# Shaping a nanobody to a porin

A proline juts from one loop of the target, a porin family protein from Chlorobiaceae. Its ring offers a small nonpolar surface, and its backbone carbonyl can accept a hydrogen bond. The binder is a nanobody of 121 residues. All structures and outcomes here are computed rather than measured, so any effect on binding may be mistaken.

Target sequence: MIFPLLAAACFSMPVLAHASSNPYVSVSGGPGLMTNSTVNNASGWATYKTGYLINAAVGLKTDYARIEAEVGYHNNNLDTWGPAPAISGSSISMWTFMANGYIDYTIKDLEIAPYLMAGLGLAAVQGNDTSTTKNDSVLAWQLGAGISFKASEKVSIDLGYRYFAAGDAKLDADTFSISSHNIIAGIRYEL

Starting nanobody: QVQLVESGGGLVQAGGSLRLSCAASGFTGNIKFLRWYRQAPGKEREWVAAIEYDGGTTYYADSVKGRFTISRDNAKNTVYLQMNSLKPEDTAVYYCNVKAETPSGFSLDYWGQGTQVTVSA

Backbone model:
């Protein structure tokens, strides 16, 4: 099992390096629209205000693909809990650790490239109120699409949309469903 | 198209009772809660009571627990608020609310026009 994958990786790595893989770093962020959570099988029990996310990543880019490792922070204040307004100061926050792949479609004679992306990883979910923090780590995934604009030889600007989802987070006695519609703007610098 | 029509408000003496009704029509969504809110002159609108659309579990604000009862008639799409042991501080315009969930996983709130409840000392 491991030997075929290691052999393929060893065989492939020199080809990728020779094929002008360009390392890059990036920072990005934007608004996060967390969907209503199902809490303990009660659909729509927790609702959220518009929040934000901030990401930093490192990756490798070829002519048509990117592979990156990303760390992100997401925060959304609660709006309601069940039928009632949420307690002031309540929030859901997450540290995310994602491996992302991109497919970039270069349009000839334009400085733009539409892209599709997918990612897998972990979300360290935190439920916060005024005096306590509750934690759980869950598997996470995301799918997205957007446009990359080449601003200079080494700098690209990425704009896009992502659908982010995670496994149900267990925060104390409660189980939360987690998903979010994220709008991303970012700067990518090729090293 | 979505309509919420409240009725049953009026003037009552302290210690008295009123029953509010809210007839709901035109909904095409995933209804989560049927709720009552109230707004006294010069104050912000406050939540009073709710009933889950599925299962019928009821919830009350602390200020009305034991005095108010929310209920509904499934066949008529009507929600009721039975208000007993009324106090002058219950004087307000009472609003019917429906909280629905969209297919995209967000919420929509629908409001009625309100019905005046006045409790005299």
């Amino acid at each position: 099992m491991i030997f075929p994958l290691l052999a393929a990786a060893c065989f492939s790595m020199p080809v990728l390096a020779h094929a002008s893989s360009n390392p890059y770093v990036s920072v990005s962020g934007g608004p996060g629209l967390m969907t209503n959570s199902t809490v303990n099988n009660a659909s729509g029990w927790a609702t959220y205000k518009t929040g934000y996310l901030i990401n930093a990543a490192v990756g490798l880019k070829t002519d048509y693909a990117r592979i990156e490792a990303e760390v992100g922070y997401h925060n959304n204040n609660l709006d309601t809990w069940g039928p009632a307004p949420a307690i002031s100061g309540s929030s859901i926050s997450m540290w995310t650790f994602m491996a992302n792949g991109y497919i970039d479609y270069t349009i000839k004679d334009l400085e733009i490239a539409p892209y599709l992306m997918a990612g897998l990883g972990l979300a360290a979910v935190q439920g916060n109120d005024t005096s306590t923090t509750k934690n759980d780590s869950v598997l996470a995934w995301q799918l997205g699409a957007g446009i990359s604009f080449k601003a200079s030889e080494k700098v690209s600007i990425d704009l896009g949309y992502r659908y982010f989802a995670a496994g149900d987070a267990k925060l104390d006695a409660d189980t939360f469903s987690i998903s979010s519609h994220n709008i991303i703007a970012g700067i990518r610098y090729e090293l | 198209q979505v309509q919420l029509v409240e009725s049953g408000g009026g003037l009552v003496q302290a210690g008295g009772s009123l029953r509010l009704s809210c007839a709901a029509s035109g909904f095409t969504g995933n209804i989560k809660f049927l709720r009552w809110y109230r707004q006294a002159p010069g104050k912000e609108r406050e939540w009073v009571a709710a009933i889950e659309y599925d299962g019928g579990t009821t919830y009350y604000a602390d200020s009305v627990k034991g005095r108010f009862t929310i209920s509904r008639d499934n066949a008529k799409n009507t929600v009721y608020l039975q208000m007993n042991s009324l106090k002058p501080e219950d004087t307000a315009v009472y609003y019917c609310n429906v909280k629905a969930e969209t297919p995209s996983g967000f919420s929509l709130d629908y409001w009625g026009q309100g019905t005046q409840v006045t409790v005299s000392a």

Residues are numbered sequentially along each chain, not by an antibody scheme. The site includes the target's loop residues Thr35, Asn36, Ala42 to Gly44 and Gly82 to Pro85, with Leu33, Trp45 and His181 on strands. Every change is made in the nanobody, and each trial is compared with the parent, the best design so far.

## 1. What does p.Phe106Tyr do in CDR3?

The predicted effect is positive, and this variant becomes the parent. Phe106 lies against the target's Leu33, Thr35 and His181. Tyrosine keeps those contacts, adds one with Met34 and forms a hydrogen bond to the Leu33 backbone. The hydroxyl probably anchors a ring that already fits.

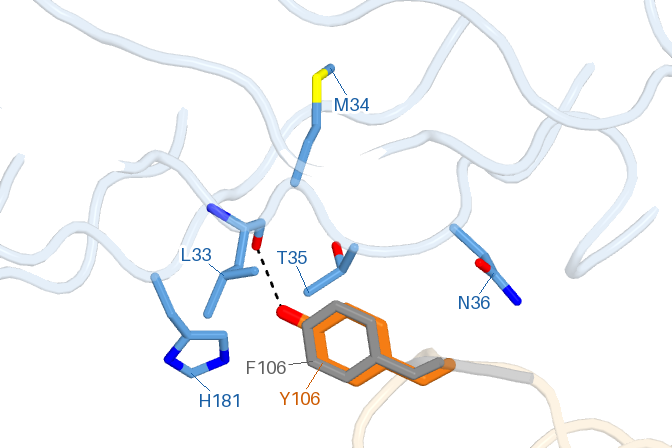
The p.Phe106Tyr change beside target Leu33, Met34, Thr35, Asn36 and His181, with the old side chain gray, the new one orange and target residues blue. Dashes in these pictures mark polar contacts in a single prediction; only those that persist from model to model count as bonds in the text.

## 2. How do p.Lys32Asn, p.Tyr59Met and p.Ser104Gly fare together?

They are expected to hurt, so the parent stays. In CDR1, Lys32 hydrogen-bonds to both the backbone and side chain of target Ser43, whereas the shorter asparagine keeps only the backbone bond. Met59 in CDR2 meets target Pro83 as tyrosine does, and Gly104 in CDR3 gains a backbone bond to target His181.

Other contacts shift: the binder's Lys99 trades a bond to Thr80 for a salt bridge with Asp79, and its Glu101 lets go of Ser43. A looser hold on Ser43 may contribute, but no single change can be blamed.

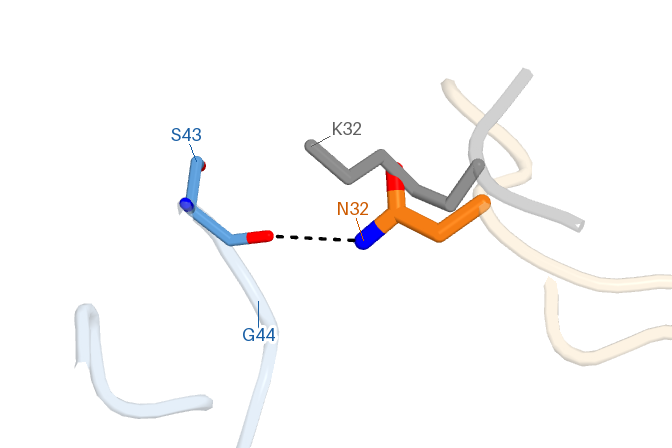
The p.Lys32Asn change beside target Ser43 and Gly44.

## 3. What about p.Tyr59Met alone?

This is expected to hurt badly and is not kept. Methionine retains tyrosine's contact with target Pro83 and also reaches Ala84. However, the binder's Arg35 loses both its backbone hydrogen bond and its packing at Pro83, and its Lys99 loses the bond to Thr80. The cost seems to arise among these neighbours.

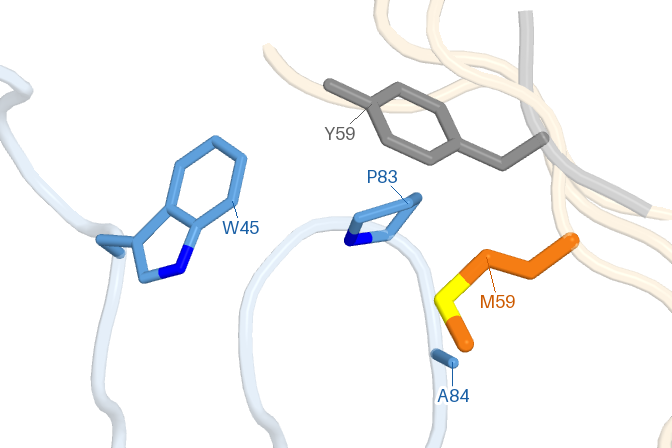
The p.Tyr59Met change beside target Trp45, Pro83 and Ala84.

## 4. What follows from p.Ala50Gly, p.Lys99Met and p.Ser104Gly?

The trio is expected to help, and all three pass into the new parent. Ala50 in CDR2 rests on target Pro83, which glycine only grazes. Met99 in CDR3 gives up lysine's bond to target Thr80 and sits loosely near Asn36, Gly44 and Thr47. Position 104 brushes target Thr35 before and after.

The gains lie elsewhere. The binder's framework Trp47 bonds to the Pro83 backbone, and its Glu52 settles against target Trp45. Removing a methyl group and a charge may let the surfaces nest better, though the credit cannot be divided.

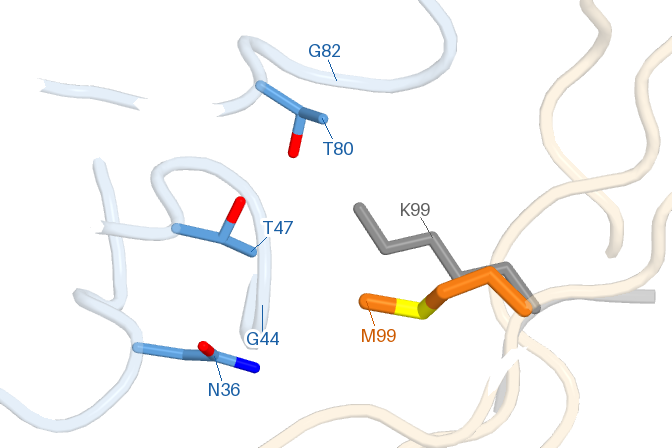
The p.Lys99Met change beside target Asn36, Gly44, Thr47, Thr80 and Gly82.

## 5. What does p.Ser107Phe do in CDR3?

Its predicted effect is strongly negative, and serine stays. Ser107 hydrogen-bonds to target Asn36. Phenylalanine cannot make that bond and leans on Ser43 and Gly44 instead, while the binder's Glu101 loses its hold on those same two residues. The ring apparently crowds out a polar network.

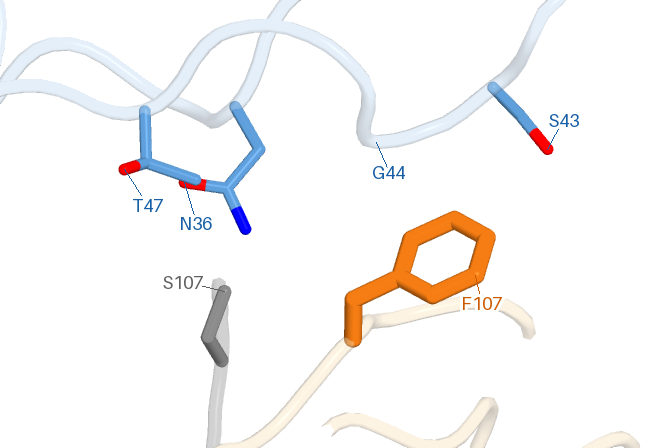
The p.Ser107Phe change beside target Asn36, Ser43, Gly44 and Thr47.

## 6. How do p.Phe33Glu, p.Ile51Val and p.Tyr59Arg fare together?

They are expected to hurt severely and are dropped. In the parent, Phe33 of CDR1 covers target Trp45, Gly82 and Pro83, Tyr59 meets Trp45 and Pro83, and Ile51 of CDR2 just skims Pro83. The variant cannot be placed reliably on the target, so its contacts are unknown. Putting two charges where rings cover a largely nonpolar patch is a plausible cause.

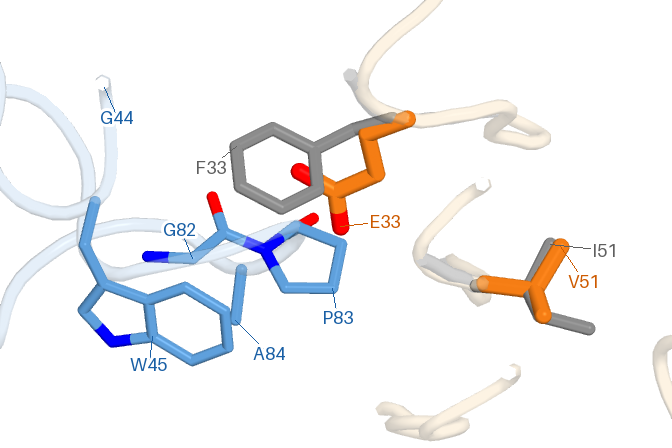
The p.Phe33Glu and p.Ile51Val changes, laid onto the parent's pose, beside target Gly44, Trp45, Gly82, Pro83 and Ala84.

## 7. What does p.Tyr59Met do in the current parent?

Here the predicted effect is positive, and the change is carried forward. Position 59 exchanges contacts with target Trp45 and Pro83 for Pro83 and Ala84. The binder's Thr57 takes up contact with Trp45, its Lys32 nestles against Ser43, and its Arg35 adds a bond to the Gly82 backbone.

The same change is strongly unfavourable in trial 3, whose parent lacks Gly50, Met99 and Gly104. Methionine's value therefore appears to depend on its surroundings.

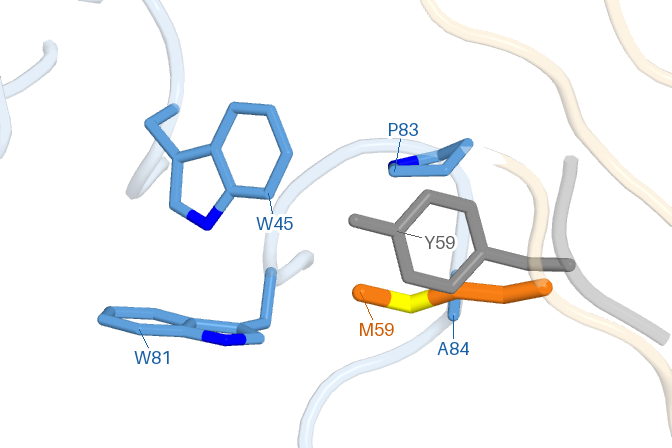
The p.Tyr59Met change beside target Trp45, Trp81, Pro83 and Ala84.

## 8. What follows from p.Arg35Pro, p.Glu52Ile and p.Thr57Ser?

The predicted effect is sharply negative, leaving the parent in place. Arg35 in CDR1 bonds to the backbone of target Gly82 and Pro83, while Glu52 and Thr57 in CDR2 lie against Trp45. No dependable binding arrangement emerges for the variant. Proline cannot donate arginine's bonds and may distort the nanobody's backbone, but the other two changes could also matter.

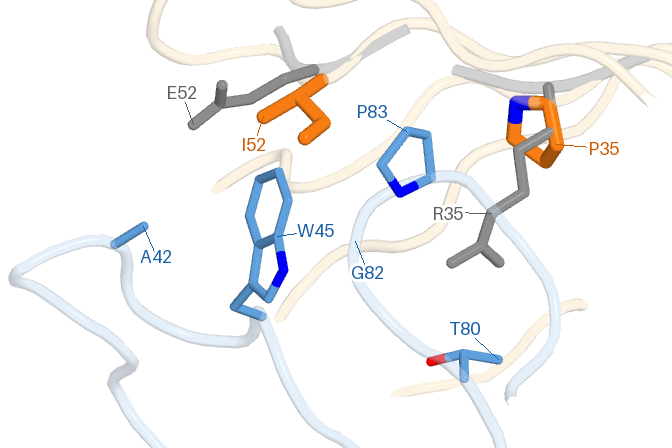
The p.Arg35Pro and p.Glu52Ile changes, laid onto the parent's pose, beside target Ala42, Trp45, Thr80, Gly82 and Pro83.

## 9. What does p.Gly50Trp do in CDR2?

It is expected to hurt greatly, so glycine remains. Gly50 makes only glancing contact with target Pro83, and with tryptophan the modelled complex becomes uncertain. Since alanine also fits here in earlier designs, the likely trouble is bulk: a large ring takes the space the target's loop needs.

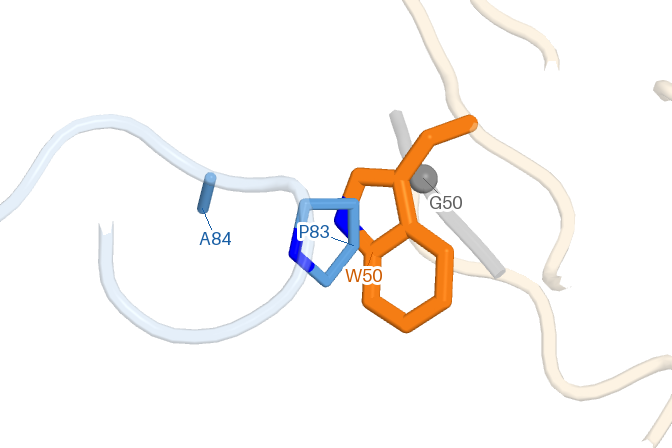
The p.Gly50Trp change beside target Pro83 and Ala84.

## 10. How do p.Phe33Ile, p.Met59Ile and p.Glu101Tyr fare together?

Their predicted effect is heavily negative, and none is kept. The parent's Phe33 spans target Gly44, Trp45, Gly82 and Pro83, and its Met59 covers Pro83 and Ala84. Glu101 in CDR3 bonds to target Asn36, Ser43 and the Gly44 backbone. The variant has no trustworthy placement. Branched isoleucines may fit the patch poorly, and tyrosine is unlikely to reproduce a carboxylate's bonds, but these causes cannot be separated.

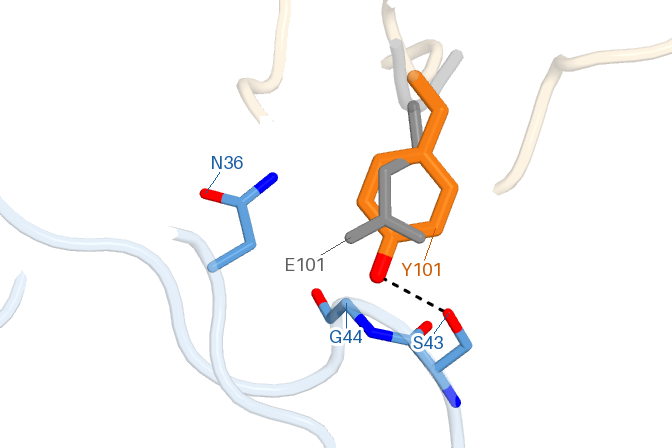
The p.Glu101Tyr change beside target Asn36, Ser43 and Gly44.

## 11. What does p.Ser107Thr do?

The predicted effect is neutral, and the parent stays. Threonine preserves serine's hydrogen bond to target Asn36, suggesting that a small hydroxyl side chain is what suits this spot. The binder's Arg35 exchanges its backbone bonds for packing against Pro83, so those bonds may not be indispensable.

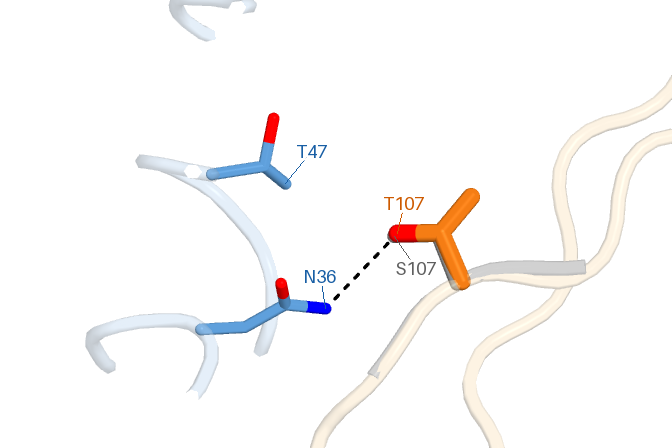
The p.Ser107Thr change beside target Asn36 and Thr47.

## 12. What does p.Gly104His do?

It is expected neither to help nor to hurt, and is not adopted. Histidine, like glycine, only brushes target Thr35. This CDR3 position seems to sit at the rim, where a side chain has room but little to engage.

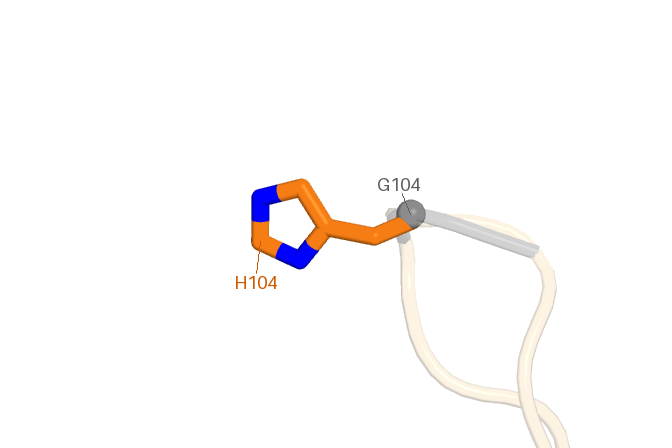
The p.Gly104His change, with no target residue close enough to be drawn.

## 13. What does p.Tyr106Arg do?

This is expected to hurt, so tyrosine stays. Arginine still touches target Leu33 and bonds to the Met34 backbone, but loses the Leu33 backbone bond and the packing on Met34, Thr35 and His181. The binder's Gly104 gains a bond to His181, while its Glu101 leaves Ser43. A flexible, charged chain probably covers this surface less well than a ring.

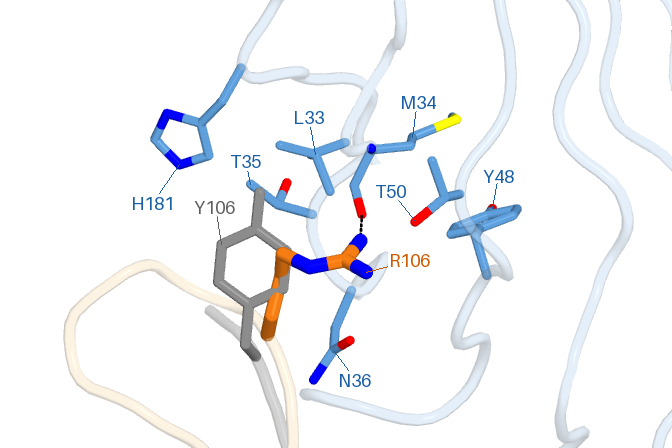
The p.Tyr106Arg change beside target Leu33, Met34, Thr35, Asn36, Tyr48, Thr50 and His181.

## 14. What follows from p.Asn30Tyr, p.Phe33Tyr and p.Tyr106Thr?

The predicted effect is strongly negative, and the set is discarded. Position 30 in CDR1 goes from grazing target Ser43 to having no lasting contact. Tyr33 bonds to the Gly44 backbone and still meets Gly82 and Pro83, but loses phenylalanine's contact with Trp45. Thr106 only skims the surface that tyrosine covers, and the binder's Lys32 loosens on Ser43. Lost aromatic coverage is a reasonable explanation, though no change is tested alone.

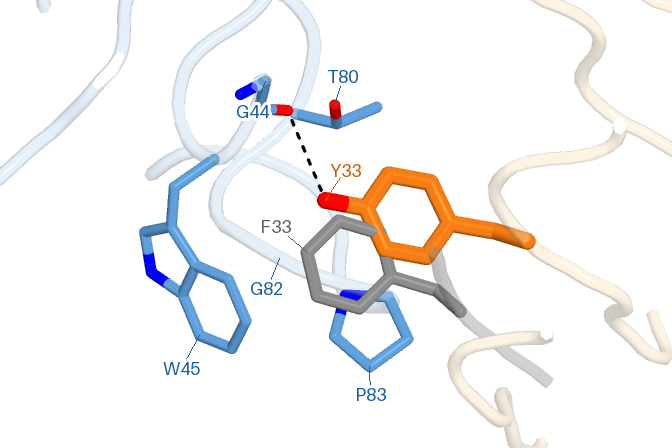
The p.Phe33Tyr change beside target Gly44, Trp45, Thr80, Gly82 and Pro83.

## 15. How do p.Arg35Tyr, p.Gly50Phe and p.Glu52Trp fare together?

They are expected to hurt badly, and the parent stands. Three rings replace the arginine that bonds to target Gly82 and Pro83, the glycine beside Pro83 and the glutamate against Trp45. The variant finds no convincing fit. Crowding is likely, in keeping with tryptophan at position 50 in trial 9.

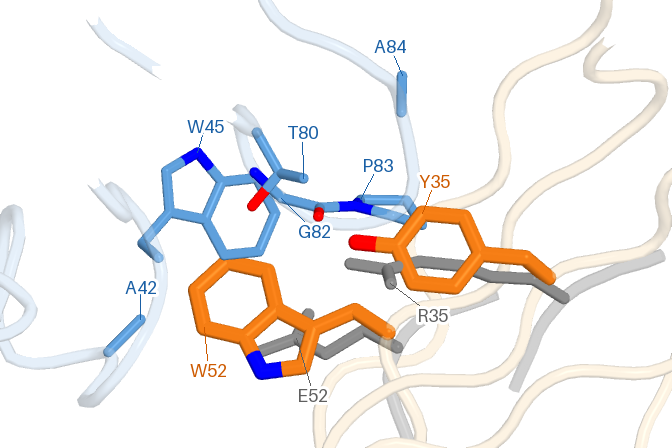
The p.Arg35Tyr and p.Glu52Trp changes, laid onto the parent's pose, beside target Ala42, Trp45, Thr80, Gly82, Pro83 and Ala84.

## What this target wants from a binder

The best design comes from trial 7 and carries p.Ala50Gly, p.Tyr59Met, p.Lys99Met, p.Ser104Gly and p.Phe106Tyr. It is predicted to be far better than the start, with a confidently modelled interface.

Final nanobody: QVQLVESGGGLVQAGGSLRLSCAASGFTGNIKFLRWYRQAPGKEREWVAGIEYDGGTTMYADSVKGRFTISRDNAKNTVYLQMNSLKPEDTAVYYCNVMAETPGGYSLDYWGQGTQVTVSA

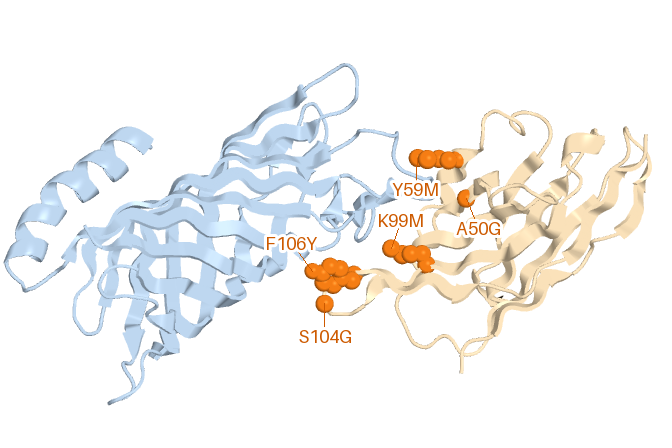
The whole final complex, with the target pale blue, the binder pale orange and side chains that differ from the start as orange spheres.

Around target Trp45 and Pro83, the predictions favor a close, mostly nonpolar cradle: binder Phe33 and Trp47, a tiny residue at 50, and Arg35 facing the loop backbone. Binder Glu52 and Thr57 border Trp45. Met59 is favored only in the design that already has Gly50, Met99 and Gly104.

At target Asn36, Ser43 and Gly44, they favor hydrogen-bonding partners: binder Lys32, Glu101, the Gly105 backbone, and serine or threonine at 107. Target Leu33, Met34, Thr35 and His181 are best served by tyrosine at binder position 106, while 104 appears tolerant.

The predictions argue against bulky rings at binder positions 50 and 107 and against giving up the ring at 106. Replacing Phe33, Arg35 or Glu101 also looks risky, though that evidence comes only from combined changes.